# Reshaping an antibody interface with SUMO

An arginine projects from a strand of the small ubiquitin-related modifier (SUMO), offering a binder both a positive charge to pair with and a long side chain to lie against. Here an antibody Fv directed at that surface was altered in steps, each compared with the best version so far, called the working design. All structures and binding effects were model predictions, and experiments might show something different.

Target: MTDKETKDVKPNTDHVNLRVSNQDGSSVTFKIKKHASLKKLMNAYCAREGIDMNAVKFRFDGVPLNPEDTAADLNMEDDDTIDVFQNQTGGGLVEAC

Starting Fv: VH: QVQLKQSGAELMKPGASVKISCKATGYTYRSSADEWVKQRPGHGLEWIGEIWPGSGETNYNEKFKGKATLTADTSSNTAYMQLSSLTSEDSAVYYCARTEVIRERGRFIAFFDFWGQGTSVTVSS VL: DIQLTQSPASLSASVGETVTITCRASGNVNNNLAWYQQKQGKSPQLLVYNANKLADGVPSRFSGSGSGTQYSLKINSLQPEDFGNYYCQHSTLFGATFGGGTKLELK

Residues are numbered sequentially along each chain, without an antibody numbering scheme.

At the start, the arginine, target Arg59, met heavy Trp52 and Glu57 and light Leu93 and Phe94. Nearby, target Phe85 lay against both light residues and heavy Phe108. CDR-H2 followed the target loop from Val63 to Asn66, while heavy Arg30 and Arg103 paired with target Asp69 and Asp83, respectively.

## Step 1: Light F94V

Light Phe94, in CDR-L3, rested against target Arg59 and Phe85. On a quick computed pass, F94V seemed to hurt binding badly, and it was dropped.

No reliable complex emerged. Valine probably lacked the reach and flat surface of the ring.

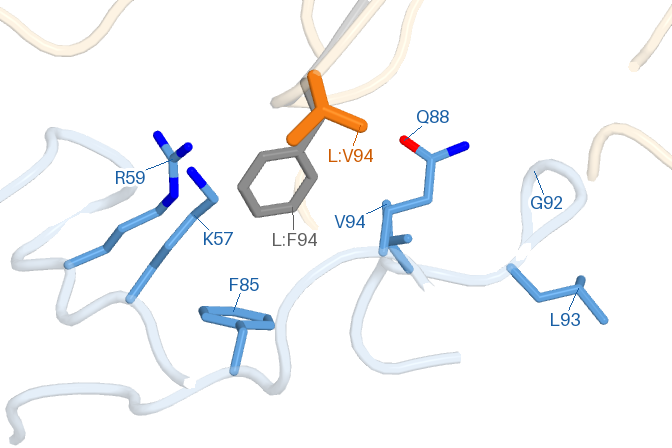
Light F94V is shown with the old side chain gray, the new one orange, and target residues, including Arg59 and Phe85, blue. The close-ups each come from a single predicted structure, whose polar contacts are dashed; the text goes by what most predictions agree on, which may be fewer bonds.

## Step 2: Heavy S31F and R103K

Heavy Ser31, in CDR-H1, grazed target Val63, and heavy Arg103, in CDR-H3, formed a salt bridge with target Asp83. Predicted binding under S31F and R103K improved, and both entered the working design.

Heavy Phe31 settled against target Val63 and Leu74, heavy Lys103 had no stable partner, and heavy Arg107 gained contact with target Cys97. Covering a hydrophobic patch plausibly helped, but neither substitution was tested alone.

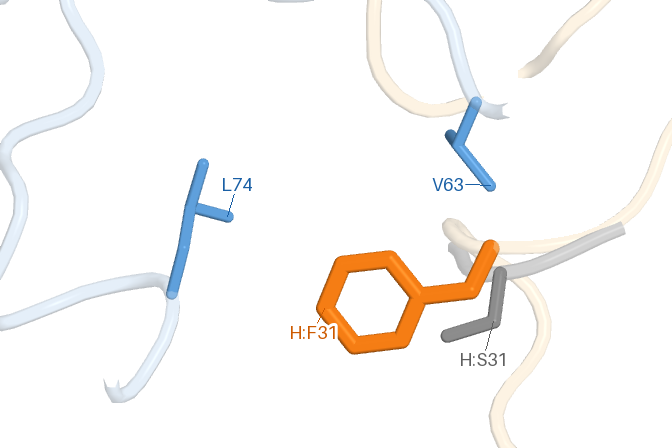
Heavy S31F is shown with target Val63 and Leu74.

## Step 3: Heavy S55T

Heavy Ser55, in CDR-H2, lay against target Pro64. S55T left the predicted hold on the target about as it was, so serine stayed.

Threonine touched target Pro64 and Asn66, while heavy Arg107 lost target Cys97. Another small hydroxyl side chain apparently served about as well.

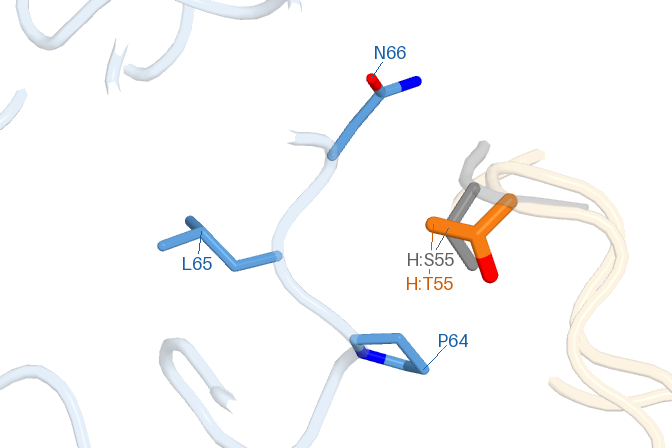
Heavy S55T is shown with target Pro64, Leu65 and Asn66.

## Step 4: Heavy F108L and light G95T

Heavy Phe108, in CDR-H3, covered target Asp61, Gly62, Asp83 and Phe85, whereas light Gly95, in CDR-L3, had no lasting contact. When F108L and G95T were modeled, the complex was greatly destabilized, and the pair was discarded.

Leucine only brushed the target, and threonine found no partner. Heavy Trp52 gained target Gly62, but heavy Ser55 and Arg107 lost their packing. The missing ring, a less flexible light loop, or both could have been responsible.

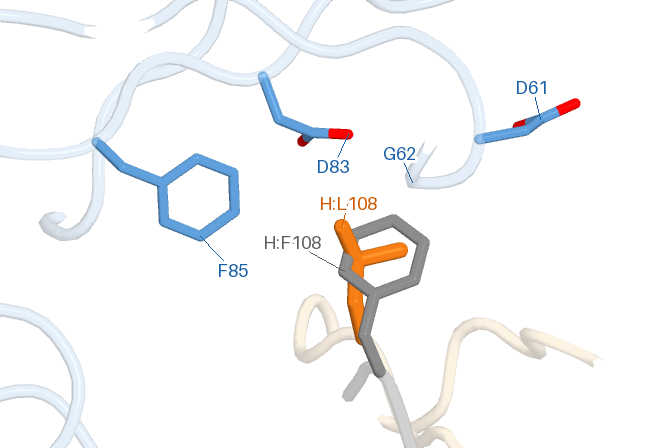
Heavy F108L is shown with target Asp61, Gly62, Asp83 and Phe85.

## Step 5: Heavy E100K

Heavy Glu100, in CDR-H3, made no consistent contact with the target. Benchmarked against the working design, the E100K variant came out higher for predicted binding and replaced it.

Lysine made no consistent contact either, so contacts did not explain the gain. Reversing the charge may have suited a target surface carrying Asp61 and Asp83.

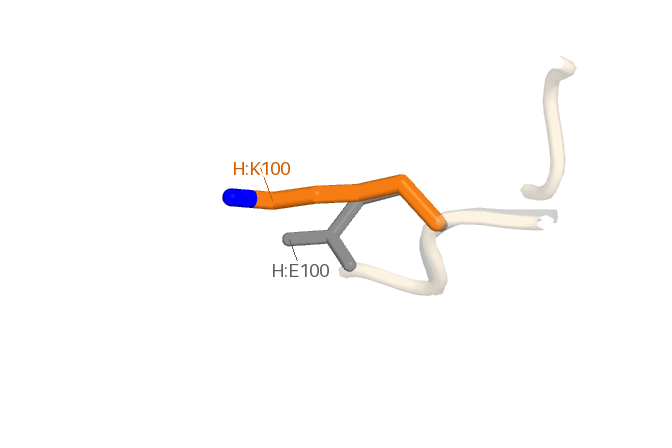
Heavy E100K is shown, with no target residue close enough to draw.

## Step 6: Light L93P

Light Leu93, in CDR-L3, touched target Arg59, Gly62 and Phe85, and its backbone hydrogen-bonded to that arginine. When L93P was examined, predicted binding was diminished, and leucine stayed.

Proline added a backbone bond to target Lys57 but lost target Gly62. Neighboring light Phe94 left target Arg59 and met target Gln86 and Asn87, suggesting that proline had reshaped the loop unfavorably.

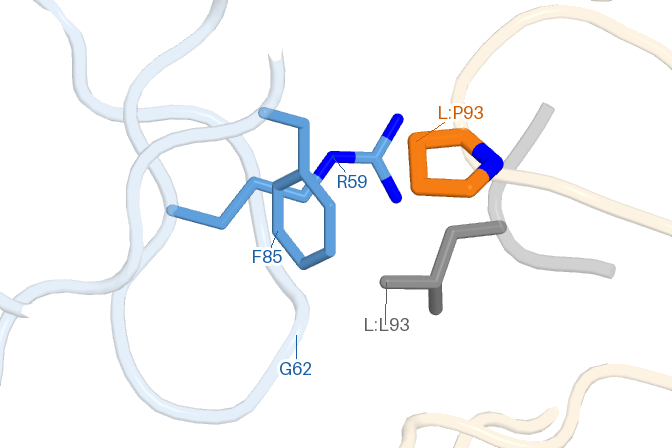
Light L93P is shown with target Arg59, Gly62 and Phe85.

## Step 7: Heavy F108L

Heavy Phe108, spanning target Asp61, Gly62, Asp83 and Phe85, was now changed alone. At first look, F108L seemed to hurt predicted binding, and it was not kept.

Leucine retained only target Asp61. Hydrophobicity alone appeared insufficient, probably because this patch called for the breadth of a ring.

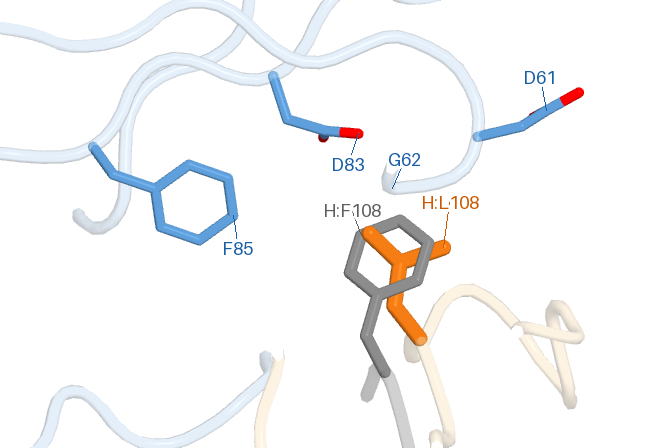
Heavy F108L is shown beside target Asp61, Gly62, Asp83 and Phe85.

## Step 8: Light L93E

Light Leu93 sat among target Arg59, Gly62 and Phe85. Computed binding under L93E was impaired, and the substitution was set aside.

Glutamate kept the backbone bond to target Arg59 but formed no salt bridge. As with proline, contact with target Gly62 vanished and light Phe94 came off the arginine. Leucine's shape seemed more useful here than an opposite charge.

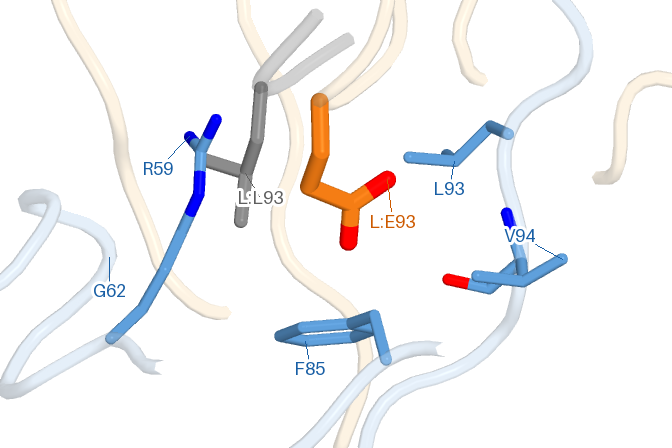
Light L93E is shown with target residues including Arg59, Gly62 and Phe85.

## Step 9: Heavy S55D

In the working design, heavy Ser55 skimmed target Pro64, Leu65 and Asn66. S55D left the predicted hold far looser and was rejected.

The binder could not be placed with confidence. Since threonine had been tolerated, the likely problem was a charge pressed against an uncharged stretch of loop.

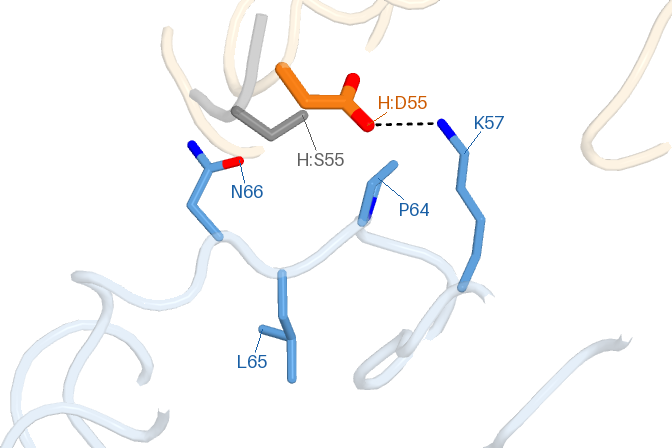
Heavy S55D is shown with target Lys57, Pro64, Leu65 and Asn66.

## Step 10: Heavy E57M and light F94I

Heavy Glu57, in CDR-H2, formed salt bridges with target Lys57 and Arg59 and touched target Pro64. Light Phe94 lay against target Lys57, Arg59 and Phe85. When E57M and F94I were modeled, the complex was strongly destabilized, and neither was kept.

Methionine preserved the packing but not the salt bridges, and isoleucine merely grazed target Arg59 and Gly92. Although heavy Trp52 gained target Gly62, two of the arginine's partners had been compromised together, and either could have driven the decline.

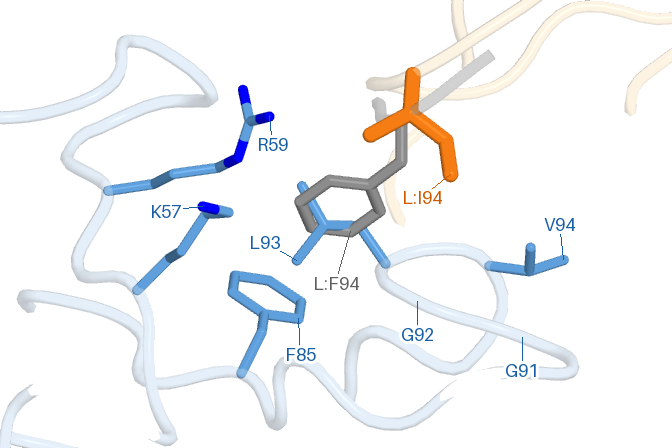
Light F94I is shown with target residues including Lys57, Arg59, Phe85 and Gly92.

## Step 11: Heavy N59L

Heavy Asn59, in CDR-H2, made only glancing contact with target Lys57 and Arg59. Set against the working design, N59L came out far lower for predicted binding and was dropped.

Leucine found no stable contact, and the binder shifted. Light Leu93 lost its backbone bond, and light Phe94 lost both basic target residues. The polar asparagine may have helped organize this junction of the two chains.

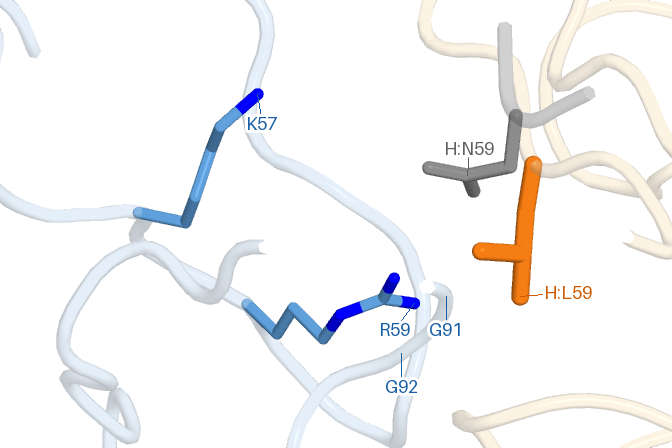
Heavy N59L is shown with target Lys57, Arg59, Gly91 and Gly92.

## Step 12: Heavy G54S

Heavy Gly54, in CDR-H2, hydrogen-bonded through its backbone to target Asn66. On examination, predicted binding was essentially unaffected by G54S, so glycine remained.

Serine kept that bond and added one to the backbone of target Pro64, but the binder moved and light Phe94 lost target Lys57. Gain and loss may have canceled.

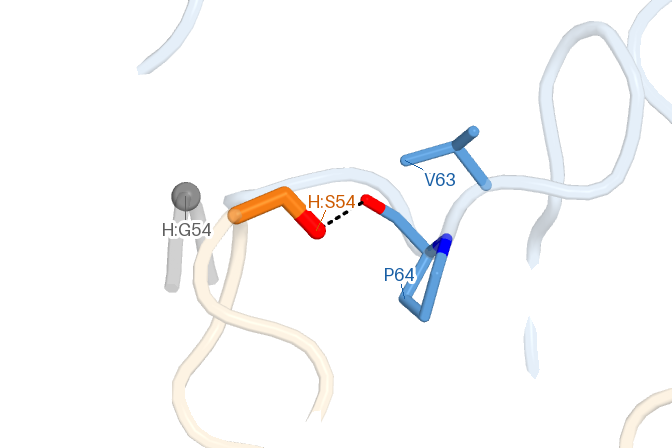
Heavy G54S is shown with target Val63 and Pro64.

## Step 13: Light L93I and F94P

Light Leu93 and Phe94 together covered target Lys57, Arg59, Gly62 and Phe85. A computed pass on L93I with F94P suggested severe harm to binding, and both were discarded.

No dependable arrangement was found. Removing the ring while constraining the backbone may have spoiled the loop's fit, though the two effects could not be separated.

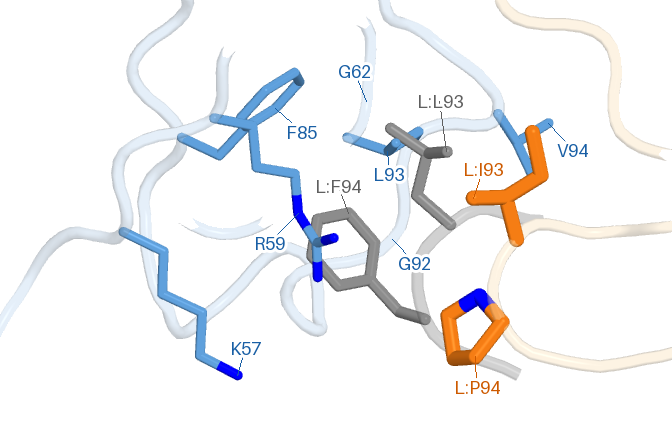
Light L93I and F94P are shown with target residues including Lys57, Arg59, Gly62 and Phe85.

## Step 14: Heavy G54S and S55G

Heavy Gly54 bonded to target Asn66, while heavy Ser55 lightly touched target Pro64 through Asn66. Under G54S and S55G, predicted binding was impaired, and the working design stood.

Heavy Ser54 added a hydrogen bond to target Asn66, which heavy Gly55 only brushed. Because G54S alone had been about neutral, the cost probably came from S55G or the combination, perhaps through a floppier turn.

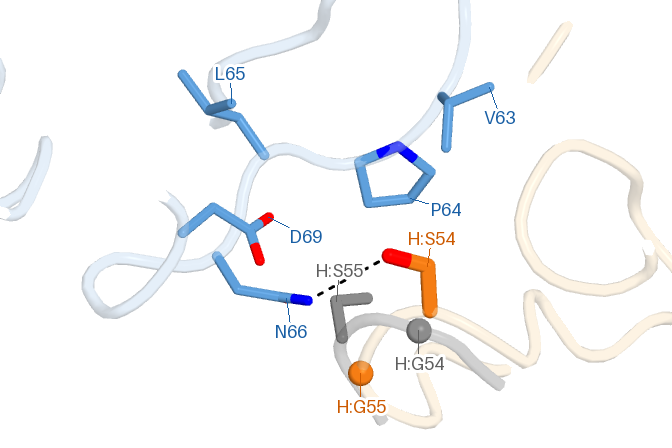
Heavy G54S and S55G are shown with target Val63, Pro64, Leu65, Asn66 and Asp69.

## Step 15: Heavy E57W

Heavy Glu57 paired with target Lys57 and Arg59 beside target Pro64. E57W left the expected hold much looser and was not adopted.

No trustworthy complex was available to inspect. Tryptophan presumably removed the charge pairing and crowded the site as well.

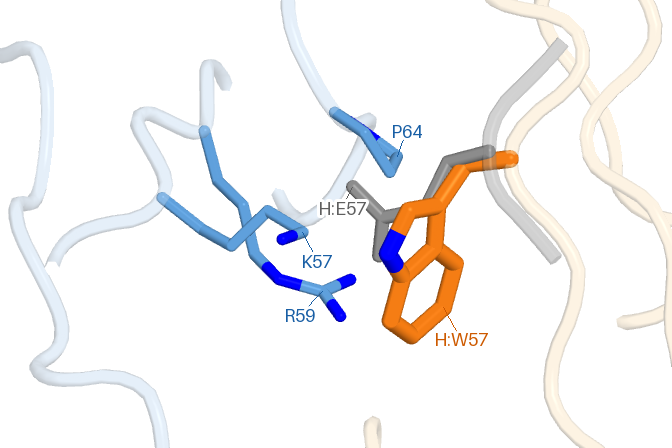
Heavy E57W is shown with target Lys57, Arg59 and Pro64.

## Step 16: Heavy G54R and light L93P

Heavy Gly54 bonded to target Asn66, and light Leu93 met target Arg59, Gly62 and Phe85. With G54R and L93P modeled together, the complex was sharply destabilized, and both were dropped.

The binder shifted, and heavy Arg54 took target Asp69 from heavy Arg30, while heavy Phe31 lost target Leu74. Beside the proline, light Phe94 again left target Arg59. The new salt bridge thus only replaced an old one, and L93P, already unfavorable alone, likely contributed to the loss.

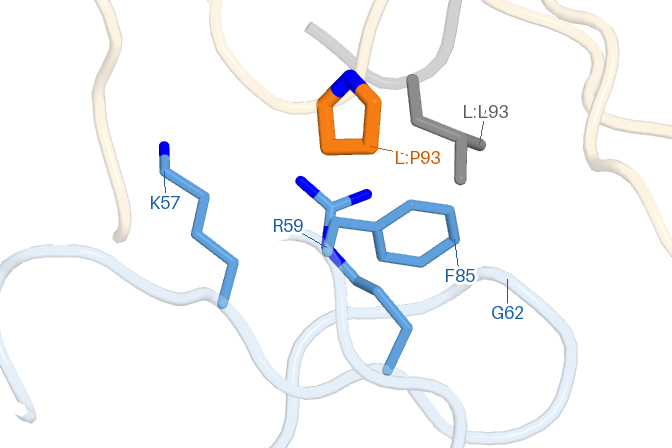
Light L93P is shown with target Lys57, Arg59, Gly62 and Phe85.

## Step 17: Light F94M

Light Phe94 lay across target Lys57, Arg59 and Phe85. Compared with the working design, F94M placed lower for predicted binding, so phenylalanine stayed.

Methionine scarcely reached target Arg59, and light Leu93 lost target Phe85. A flexible hydrophobic chain apparently could not replace a flat aromatic face against the arginine.

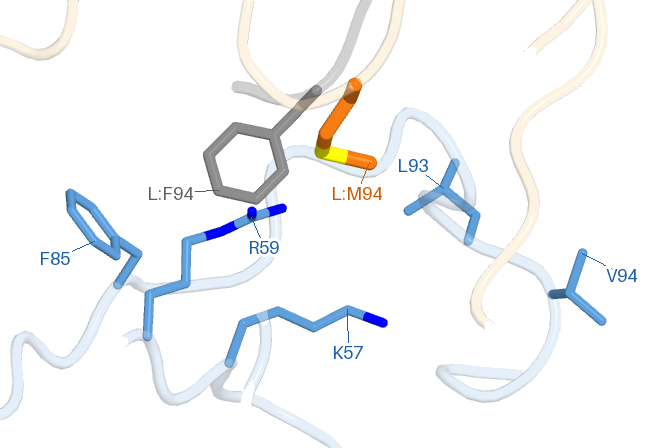
Light F94M is shown with target residues including Lys57, Arg59 and Phe85.

## Step 18: Heavy A110I

Heavy Ala110, in CDR-H3, had no persistent target contact. When A110I was examined, predicted binding was enhanced, and it joined the working design.

Isoleucine had no persistent contact either. Heavy Phe108 lost target Asp61 and Asp83, and light Leu93 lost its packing against target Arg59, so contacts did not account for the gain. The larger side chain may have braced CDR-H3 internally.

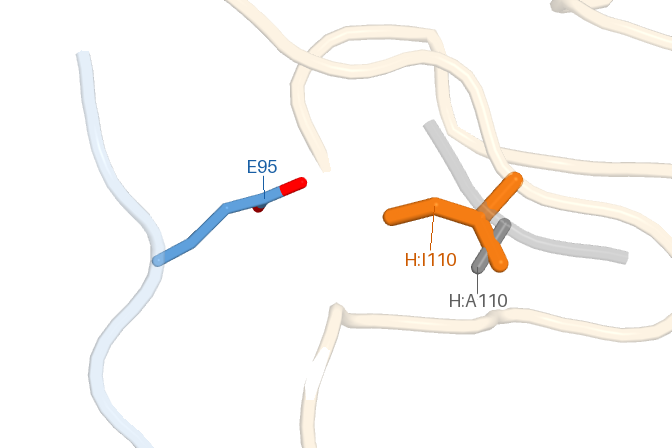
Heavy A110I is shown with target Glu95.

## The resulting design

The best design overall carried heavy S31F, E100K, R103K and A110I, with the light chain unchanged. Its predicted binding was far better than that of the starting Fv, and its interface was modeled with moderate confidence. In this final model, heavy Lys103 did form a salt bridge with target Asp83.

Final Fv: VH: QVQLKQSGAELMKPGASVKISCKATGYTYRFSADEWVKQRPGHGLEWIGEIWPGSGETNYNEKFKGKATLTADTSSNTAYMQLSSLTSEDSAVYYCARTKVIKERGRFIIFFDFWGQGTSVTVSS VL: DIQLTQSPASLSASVGETVTITCRASGNVNNNLAWYQQKQGKSPQLLVYNANKLADGVPSRFSGSGSGTQYSLKINSLQPEDFGNYYCQHSTLFGATFGGGTKLELK

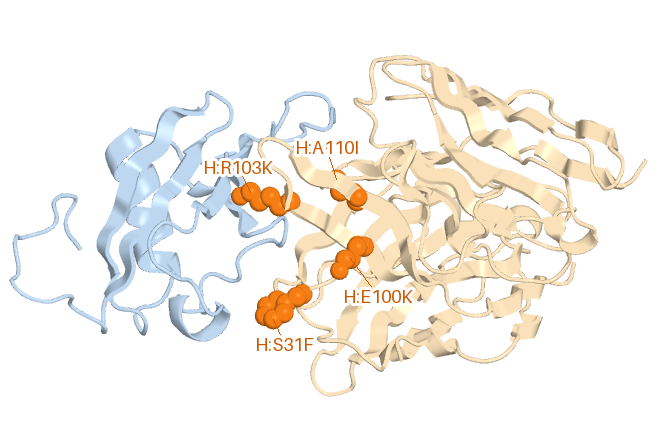
The whole final complex is shown with the target pale blue, the binder pale orange, and side chains that differ from the start as orange spheres.

## What this target wants from a binder

The predictions favored surrounding target Lys57, Arg59 and Phe85 with an acid at heavy 57, an aromatic ring at light 94 and leucine at light 93, supported by asparagine at heavy 59. Beside target Gly62, they preferred phenylalanine to leucine at heavy 108.

Along the target loop from Val63 to Asn66, where heavy Trp52 rested, they favored small uncharged residues: glycine or serine at heavy 54, and serine or threonine at heavy 55. Basic residues at heavy 30 and 103 met target Asp69 and Asp83, and heavy Phe31 covered target Leu74, although its benefit was seen only together with R103K. Lysine at heavy 100 and isoleucine at heavy 110 were favored without steady target contact, making such CDR-H3 positions worth exploring.

The predictions argued against trading the rings at light 94 and heavy 108 for nonaromatic side chains, replacing the acid at heavy 57 with a bulky hydrophobe, or putting aspartate at heavy 55, leucine at heavy 59, or proline or glutamate at light 93. New hydrogen bonds and salt bridges brought no predicted gain when they came at the expense of the packing around target Lys57 and Arg59.